Working through mutations in a minibinder against an H-type lectin domain

The target is the H-type lectin domain-containing protein from Fusobacterium, shown here as a sequence that may be one domain of it.

Target sequence: MENLFRVENKDVTSRVTNCKNAALKKIKIDRLCIMQFIITSEAAASINNKCTIYFDESFTDTPFVVLTDNNSGTNQVTSPSLDWAETTRITVSNFAGSFTLMAIGYI

Starting binder sequence, 82 residues: SLTVSERKKAKKAFLNVLKKLAKKHKGKKAIEDVMKALEKMDDDDEGFEDFLAKEIAQMFKNMGFTFKEQNDFLDDLAKESQ

The predicted pose of the binder on its target:
Amino acid sequence: MENLFRVENKDVTSRVTNCKNAALKKIKIDRLCIMQFIITSEAAASINNKCTIYFDESFTDTPFVVLTDNNSGTNQVTSPSLDWAETTRITVSNFAGSFTLMAIGYI
Amino acid sequence: SLTVSERKKAKKAFLNVLKKLAKKHKGKKAIEDVMKALEKMDDDDEGFEDFLAKEIAQMFKNMGFTFKEQNDFLDDLAKESQ
Repeated sequence: MENLFRVENKDVTSRVTNCKNAALKKIKIDRLCIMQFIITSEAAASINNKCTIYFDESFTDTPFVVLTDNNSGTNQVTSPSLDWAETTRITVSNFAGSFTLMAIGYI
Repeated sequence: SLTVSERKKAKKAFLNVLKKLAKKHKGKKAIEDVMKALEKMDDDDEGFEDFLAKEIAQMFKNMGFTFKEQNDFLDDLAKESQ
């Protein structure tokens, strides 16, 4: 085992709906995978904002998810919320502007 | 799956990064609780990866970490892997 941790950074804009840009930072330890998605959006606050994030590889079971609002000046009126999480994708709603999604699980 | 030796190395890497994080957020119980729980786990405990997935995520949530703080944690973890 020469490399215990594998690290990858890539543009995943084509895998995310309703965004301007999306980047993925991934750390893998054997089958444990931590995916951090940085989703850039210009959307104003709305309960109607939705995006789907398609993973570049599938988890074997539904990952644990953390959502973080990463707007400058912090908008507390809405917060991104998890609509649905699956082994292959996550749907997020209620966001304003940009947010970060961290998915942790087995691949 | 990870061997016992690989779990020991991964555990040490996470503990090192958590120690650095605890210095930045001095006195924050949530970080210290995760460190204590991780130190108590046996190296042959097959629940190690599930513990990391659940407890690290919950700690980030409880601490209200910004995007930058989460990113710095992941960058530090990547450095420990090299």

Every structure and every change in binding described here is computed, not measured.

Problem: The first design makes two mutations in the starting binder, A13M on helix 1 and L77Q on helix 4. How does A13M/L77Q compare with the start, which is the first running best?

Solution: It is predicted to bind far more weakly, so the start remains the running best. In the start, the binder's A13 touches the target's F5, and its L77 covers the target's F5 and I27. The model gives no trustworthy placement for the variant, so its new contacts can't be read. Polar glutamine probably suits that greasy patch less well than leucine, but the two mutations are not separated.

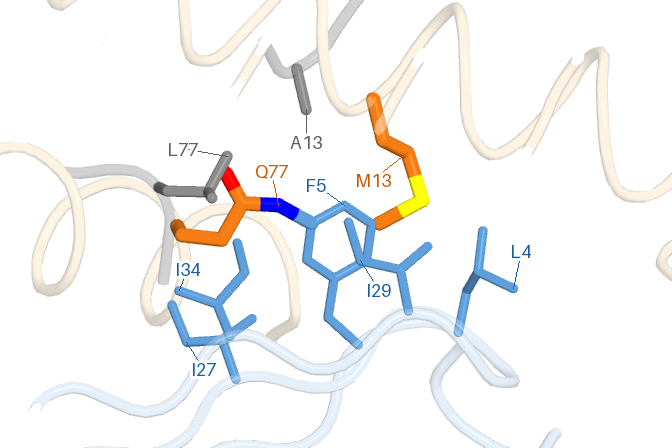
Close-up of L77Q and A13M, with the old side chains in gray, the new ones in orange and the target's L4, F5, I27, I29 and I34 in blue. Here and below, any dashes link polar atoms that lie close in one sampled model; the text follows the consensus of the predictions, so the two can differ.

Problem: The next design carries L2A in the N-terminal loop, E49M on helix 3 and Q70Y on helix 4. Does L2A/E49M/Q70Y rank above or below the running best?

Solution: It ranks far worse, and the running best stays. Before the change, the binder's L2 lies against the target's I29 and D30, and its backbone hydrogen-bonds to D30. E49 touches the target's Y106, while Q70 hydrogen-bonds to T68 and rests on M102. The variant's pose is again too uncertain to interpret. Trimming L2 to alanine likely gives up greasy contact, though any of the three mutations could be responsible.

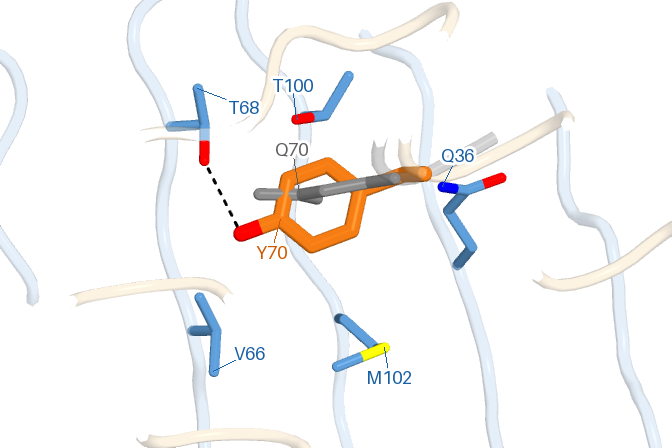
Close-up of Q70Y beside the target's Q36, V66, T68, T100 and M102.

Problem: Now E6D on helix 1 is paired with A78V on helix 4. What happens to predicted affinity with E6D/A78V?

Solution: Predicted affinity is about the same, and the mutations are not carried forward. The binder's D6 still touches the target's L4, as E6 did. V78 keeps the contact with the target's V7 and adds I27, as a larger greasy side chain might. Elsewhere, the binder's A13 and F14 lose their contacts with F5 and I29, and F67 trades N70 for Q36. These gains and losses may roughly cancel.

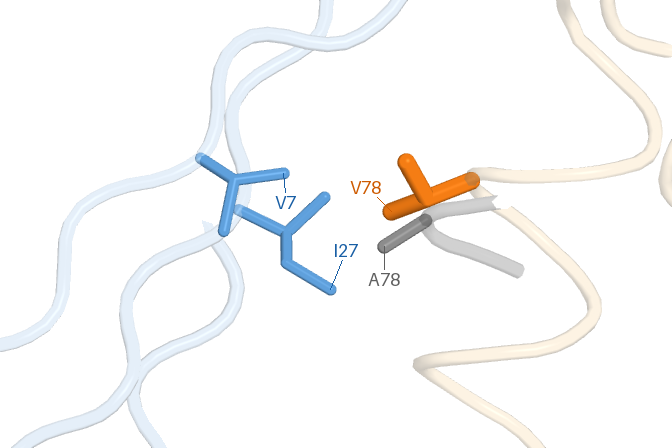
Close-up of A78V next to the target's V7 and I27.

Problem: Two helix 1 positions change together in A10L/F14Q. Is this a better or a poorer predicted binder?

Solution: It is neither: it ranks level with the running best, which stays in place. The binder's L10 holds on to the target's F5, just as A10 did. F14 touches the target's I29, whereas Q14 has no steady contact with the target. Binder residue A78 gains F5 and F67 gains Q36, but A13 loses F5 and L74 loses K25 and Q36. The F14 contact is probably worth little here.

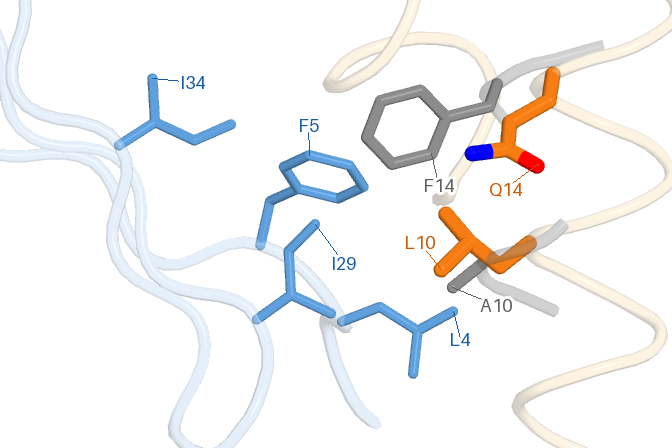
Close-up of A10L and F14Q near the target's L4, F5, I29 and I34.

Problem: S1E, in the N-terminal loop, is combined with F14L on helix 1. Where does S1E/F14L rank?

Solution: It ranks about even with the running best and is not adopted. The binder's residue 1 hydrogen-bonds to the target's D30 through its backbone, and that bond survives the new side chain. L14, like Q14 in the previous design, has no steady contact with the target. Other contacts shift both ways: L52 gains F5, F67 swaps N70 for Q36, N71 gains K25, A13 loses F5 and L74 loses M102. Position 14 again looks tolerant.

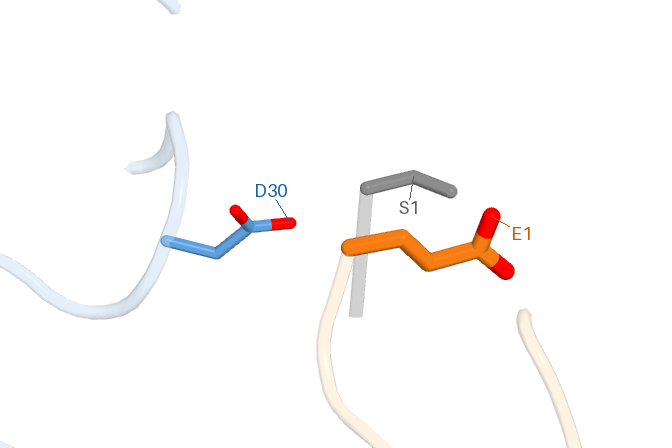
Close-up of S1E and the target's D30.

Problem: On helix 4, L74F and A78Y both put a larger aromatic side chain against the target. Does L74F/A78Y bind more tightly or more weakly?

Solution: It is predicted to bind more weakly, so the running best is unchanged. The binder's L74 sits among the target's K25, I27, Q36 and M102, and A78 touches V7. The variant has no reliable modelled pose. Crowding by the larger rings is a likely cause, but which ring matters more is unknown.

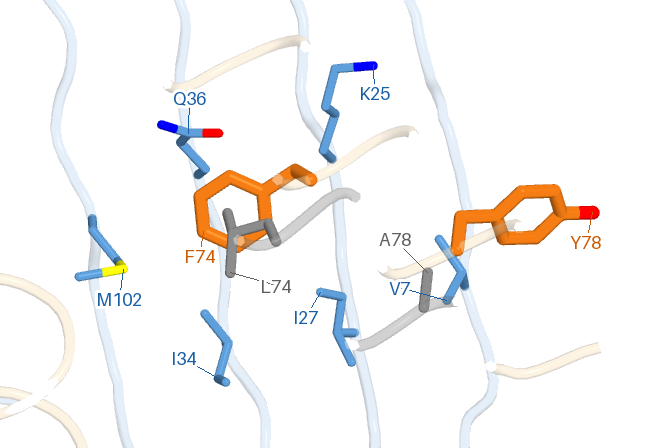
Close-up of L74F and A78Y among the target's V7, K25, I27, I34, Q36 and M102.

Problem: F65L lies in the loop before helix 4, and F67Q lies on that helix. How does F65L/F67Q fare?

Solution: It ranks better and becomes the running best. The binder's residue 65 only grazes the target's T68, both before and after. Q67 keeps F67's contact with the target's I38 and replaces its contact with N70 by a hydrogen bond. Glutamine's polarity plausibly suits N70 better than phenylalanine does. Other gains are a backbone hydrogen bond from E49 to Y106, contact between A53 and Y106, and a hydrogen bond from Q70 to Q36; A78 loses V7. The two mutations share the credit.

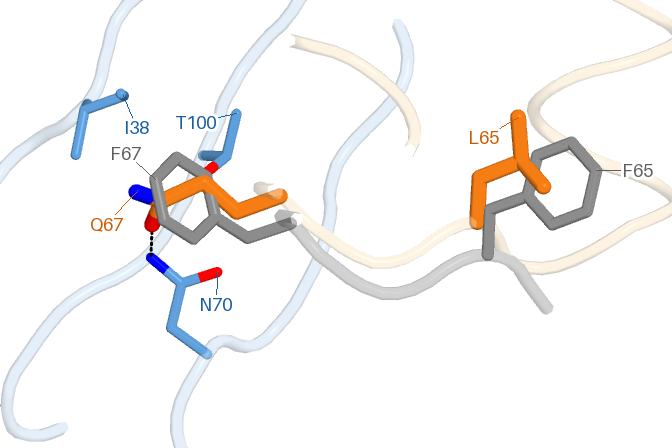
Close-up of F67Q and F65L with the target's I38, N70 and T100.

Problem: Starting from this new running best, L74I and L77R alter two helix 4 leucines. What is the effect of L74I/L77R?

Solution: Predicted affinity is far lower, and neither mutation is kept. The binder's L74 touches the target's K25, I27, I34, Q36 and M102, while L77 rests on F5. No dependable pose exists for the variant. Arginine's charge is probably a poor match for greasy F5, though L74I may contribute too.

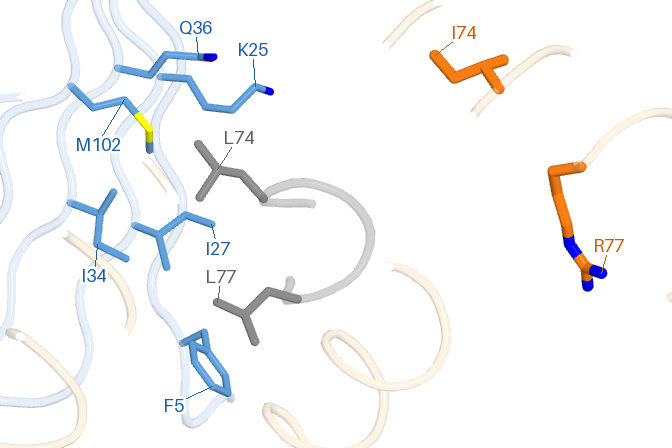
Close-up of L74I and L77R, with the variant laid onto the earlier design's pose, beside the target's F5, K25, I27, I34, Q36 and M102.

Problem: A single mutation, N71S, shortens a polar side chain on helix 4. Is it a better or a poorer predicted binder?

Solution: N71S is a better predicted binder and becomes the running best. In the previous best, the binder's N71 makes only slight contact with the target's K25 and Q36; S71 hydrogen-bonds to K25. The binder's Q67 also gains a backbone hydrogen bond to Q36 and contact with T100, and L77 gains I27. In exchange, D50 loses a hydrogen bond to Y106 and L74 loses Q36. As the only change, N71S earns the credit, perhaps because a small polar side chain fits this spot.

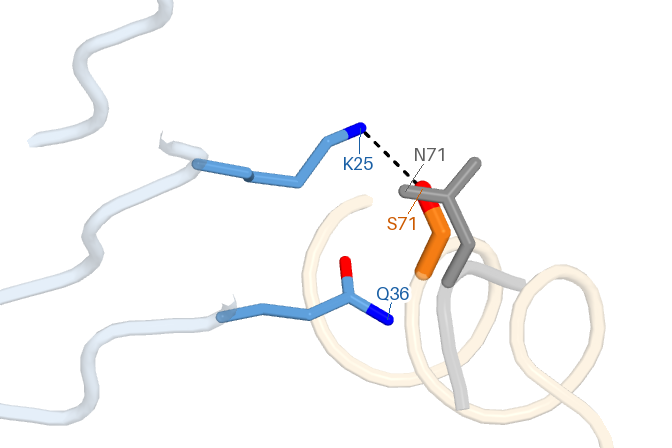
Close-up of N71S with the target's K25 and Q36.

Problem: L2F enlarges a loop residue, and S71M replaces the new serine. Does L2F/S71M improve on the running best?

Solution: No, it ranks far worse and is dropped. The binder's F2 meets the target's L4 and D30 but loses I29 and the backbone hydrogen bond to D30. M71 touches I38, and the hydrogen bond from S71 to K25 is gone. F14 gains I29 but loses F5; L74 gains Q36; Q67 gains N70 but loses T100 and its backbone bond to Q36. Nonpolar methionine likely cannot replace what serine offers, but L2F may matter as much.

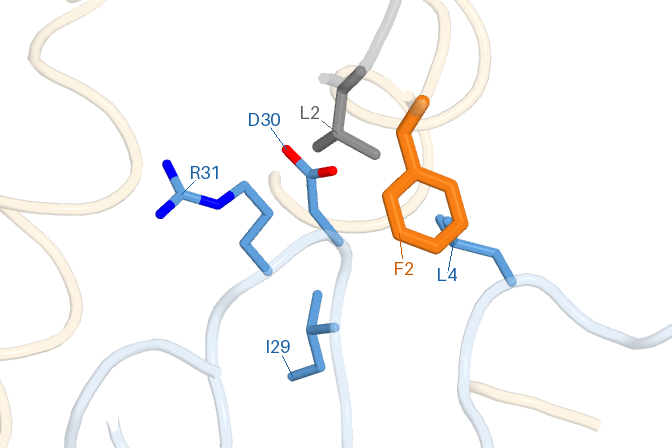
Close-up of L2F near the target's L4, I29, D30 and R31.

Problem: K61R on helix 3 keeps a positive charge, while L74K on helix 4 introduces one. How does K61R/L74K rank?

Solution: It is predicted to bind much more weakly, and the running best holds. The binder's K61 touches the target's V66, and L74 lies against K25, I27, I34 and M102. The variant cannot be placed with confidence. Lysine at 74 would bring a positive charge to a greasy patch that also holds the positive K25, a probable reason for the drop, though K61R is not ruled out.

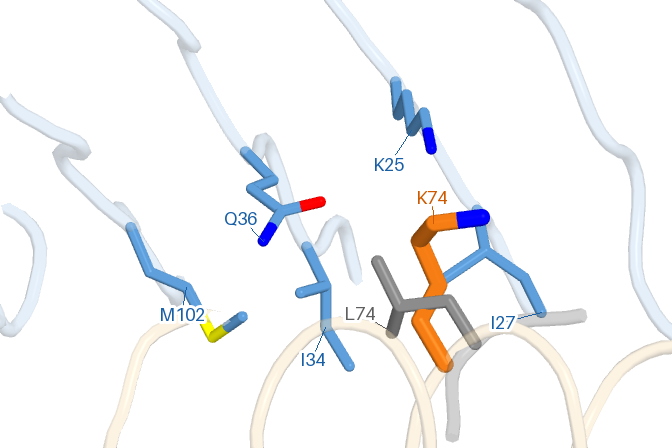
Close-up of L74K beside the target's K25, I27, I34, Q36 and M102.

Problem: A10I on helix 1 and E49I on helix 3 both add greasy bulk. What becomes of predicted affinity with A10I/E49I?

Solution: It is essentially unchanged, so the mutations are set aside. The binder's I10 settles against the target's I29, where A10 had only slight contacts. E49 is an acid near the target's acidic D30; I49 removes that like charge and touches L32 and Y106, but its backbone hydrogen bond to Y106 disappears. L2 loses I29 and its backbone bond to D30, and L52 loses L32. F14 gains I29, while S71 and L74 gain Q36. The losses may offset the gains.

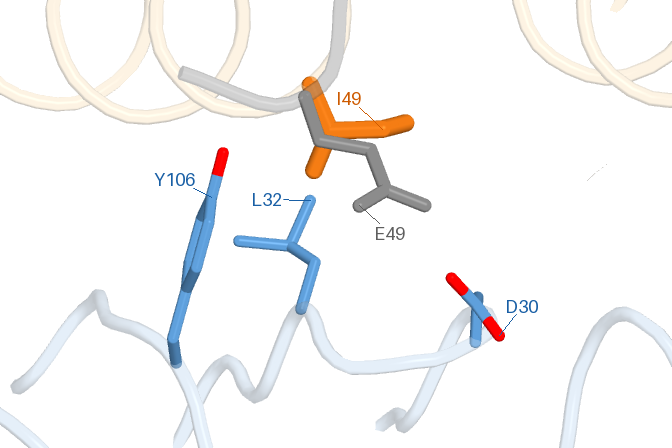
Close-up of E49I with the target's D30, L32 and Y106.

Problem: E49L and A53L place two leucines on helix 3. Is E49L/A53L stronger or weaker than the running best?

Solution: It is predicted to bind more tightly and is the new running best. The binder's L49 touches the target's D30 and Y106 and keeps the backbone hydrogen bond to Y106 that I49 lost. L53 keeps Y106, adds L32 and G105, and gives up F64. A10 gains F5 and D50 hydrogen-bonds to Y106, while L2 loses its backbone bond to D30, F14 loses F5 and K54 loses F64. Removing the acid doesn't look sufficient alone, since E49I did that too; the added greasy contact from L53 may help.

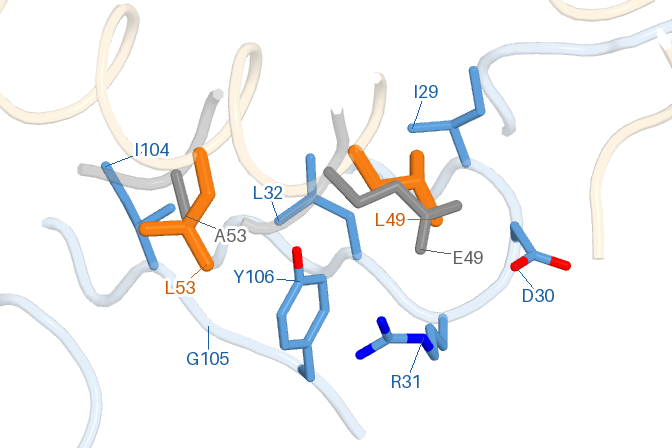
Close-up of A53L and E49L near the target's I29, D30, R31, L32, I104, G105 and Y106.

Problem: S1G is paired with L77Y, which puts an aromatic ring on helix 4. Where does S1G/L77Y land?

Solution: It is a far poorer predicted binder, and the running best stays. The binder's G1 keeps its backbone hydrogen bond to the target's D30, and Y77 still touches F5. The losses lie nearby: Q67 no longer hydrogen-bonds to N70, nor Q70 to Q36, and A10 leaves F5. Q67 gains T100 and A78 gains F5. Tyrosine's extra size may disturb its neighbors, but the contacts don't fully explain so large a drop.

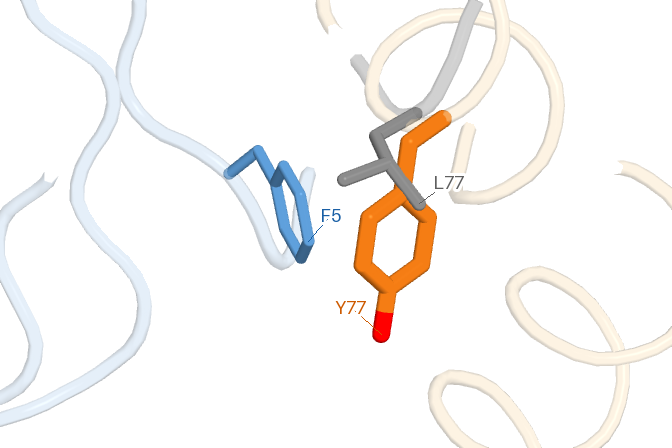
Close-up of L77Y against the target's F5.

Problem: D50W on helix 3 and Q70R on helix 4 both bring larger side chains. Does D50W/Q70R gain affinity?

Solution: No, its predicted affinity is lower, and the running best remains. The binder's W50 touches the target's L32, F64, I104, G105 and Y106, but D50's two hydrogen bonds to Y106, one from its backbone, are gone. R70 keeps T68 and loses Q36 and M102. L49 trades D30 and Y106, including its backbone bond, for I29; F14 gains F5 and L53 gains I34. Lost polar bonds probably outweigh the broad new contact.

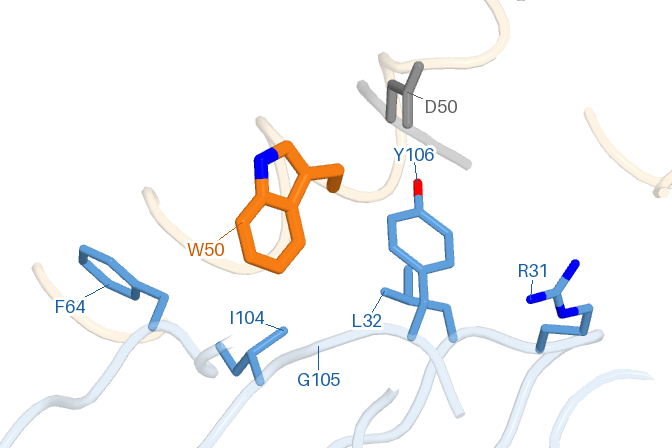
Close-up of D50W among the target's R31, L32, F64, I104, G105 and Y106.

Problem: K24T on helix 1 joins I56F and M59F on helix 3. How does K24T/I56F/M59F compare?

Solution: It ranks better and replaces the running best. The binder's F56 keeps I56's contact with the target's I34 and adds F5 and L32, as a larger greasy side chain plausibly would. Residues 24 and 59 have no steady contact with the target before or after. L52 gains I29 and Q82 gains N3, while F60 loses V66. F56 offers the clearest explanation, but the mutations are not tested apart.

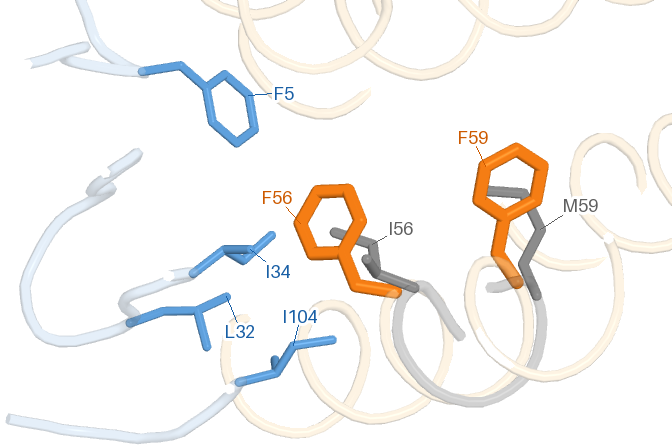
Close-up of I56F and M59F with the target's F5, L32, I34 and I104.

Problem: A57G trims helix 3, and Q70L makes a helix 4 residue greasy. What does A57G/Q70L do?

Solution: It is predicted to bind far more weakly and is not kept. The binder's L70 still meets the target's M102 and Q36, but Q70's hydrogen bonds to Q36 and T68 vanish. G57 makes only marginal contact with F64, V66 and I104, where A57 rested firmly on F64. L52 loses I29, F56 loses F5, and L53 trades G105 for I104; F14 gains F5. Leucine's side chain cannot make those hydrogen bonds, a likely part of the cause alongside A57G.

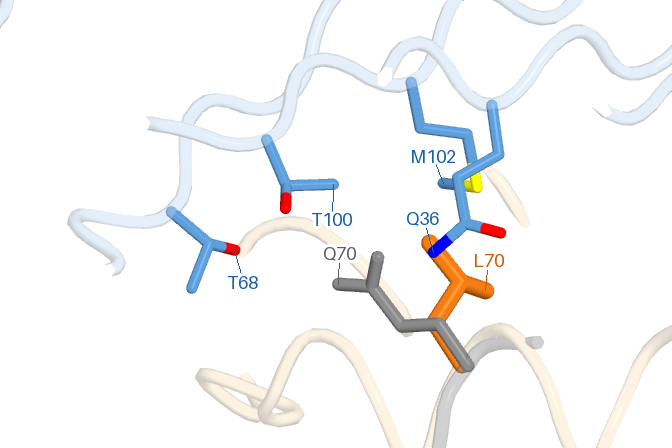
Close-up of Q70L beside the target's Q36, T68, T100 and M102.

The overall best is therefore the K24T/I56F/M59F design, which also carries F65L/F67Q, N71S and E49L/A53L. It is predicted to bind far more tightly than the start.

Final binder sequence: SLTVSERKKAKKAFLNVLKKLAKTHKGKKAIEDVMKALEKMDDDDEGFLDFLLKEFAQFFKNMGLTQKEQSDFLDDLAKESQ

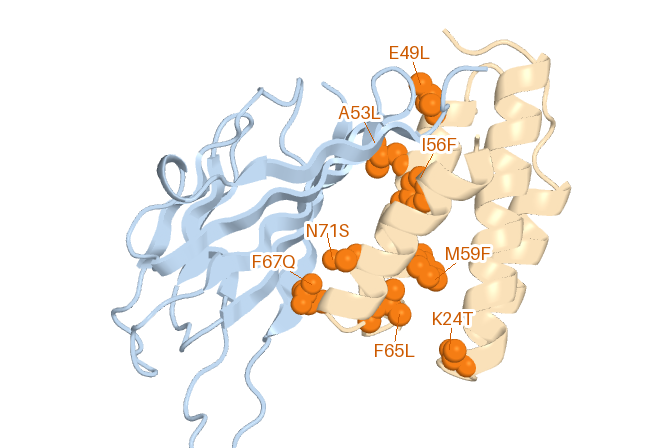
The whole final complex, with the target in pale blue, the binder in pale orange and the side chains that differ from the start as orange spheres.

What does this target want from a binder? On helix 4, the predictions favor leucine at 74, amid the target's K25, I27, I34 and M102, and at 77, against F5. Phenylalanine, isoleucine and lysine at 74, and glutamine, arginine and tyrosine at 77, all appear in weaker designs, though always with other mutations. Glutamine at 70 can hydrogen-bond to Q36 and T68 while touching M102; designs with tyrosine, arginine or leucine there all fall. Small, polar serine is favored at 71, the one gain isolated to a single mutation.

On helix 3, the predictions favor greasy side chains at 49, 53 and 56, facing the target's L32, I34 and Y106, with leucine at 49 faring better than isoleucine in the pairs tried. Aspartate at 50 is worth keeping for its bonds to Y106. Leucine at 2 also looks worth keeping, since both designs that change it drop sharply, again in company.

Positions 1, 6, 10 and 14 look more forgiving. What to avoid is charge or extra bulk in the greasy helix 4 patch, and trading hydrogen bonds for greasy surface at 70.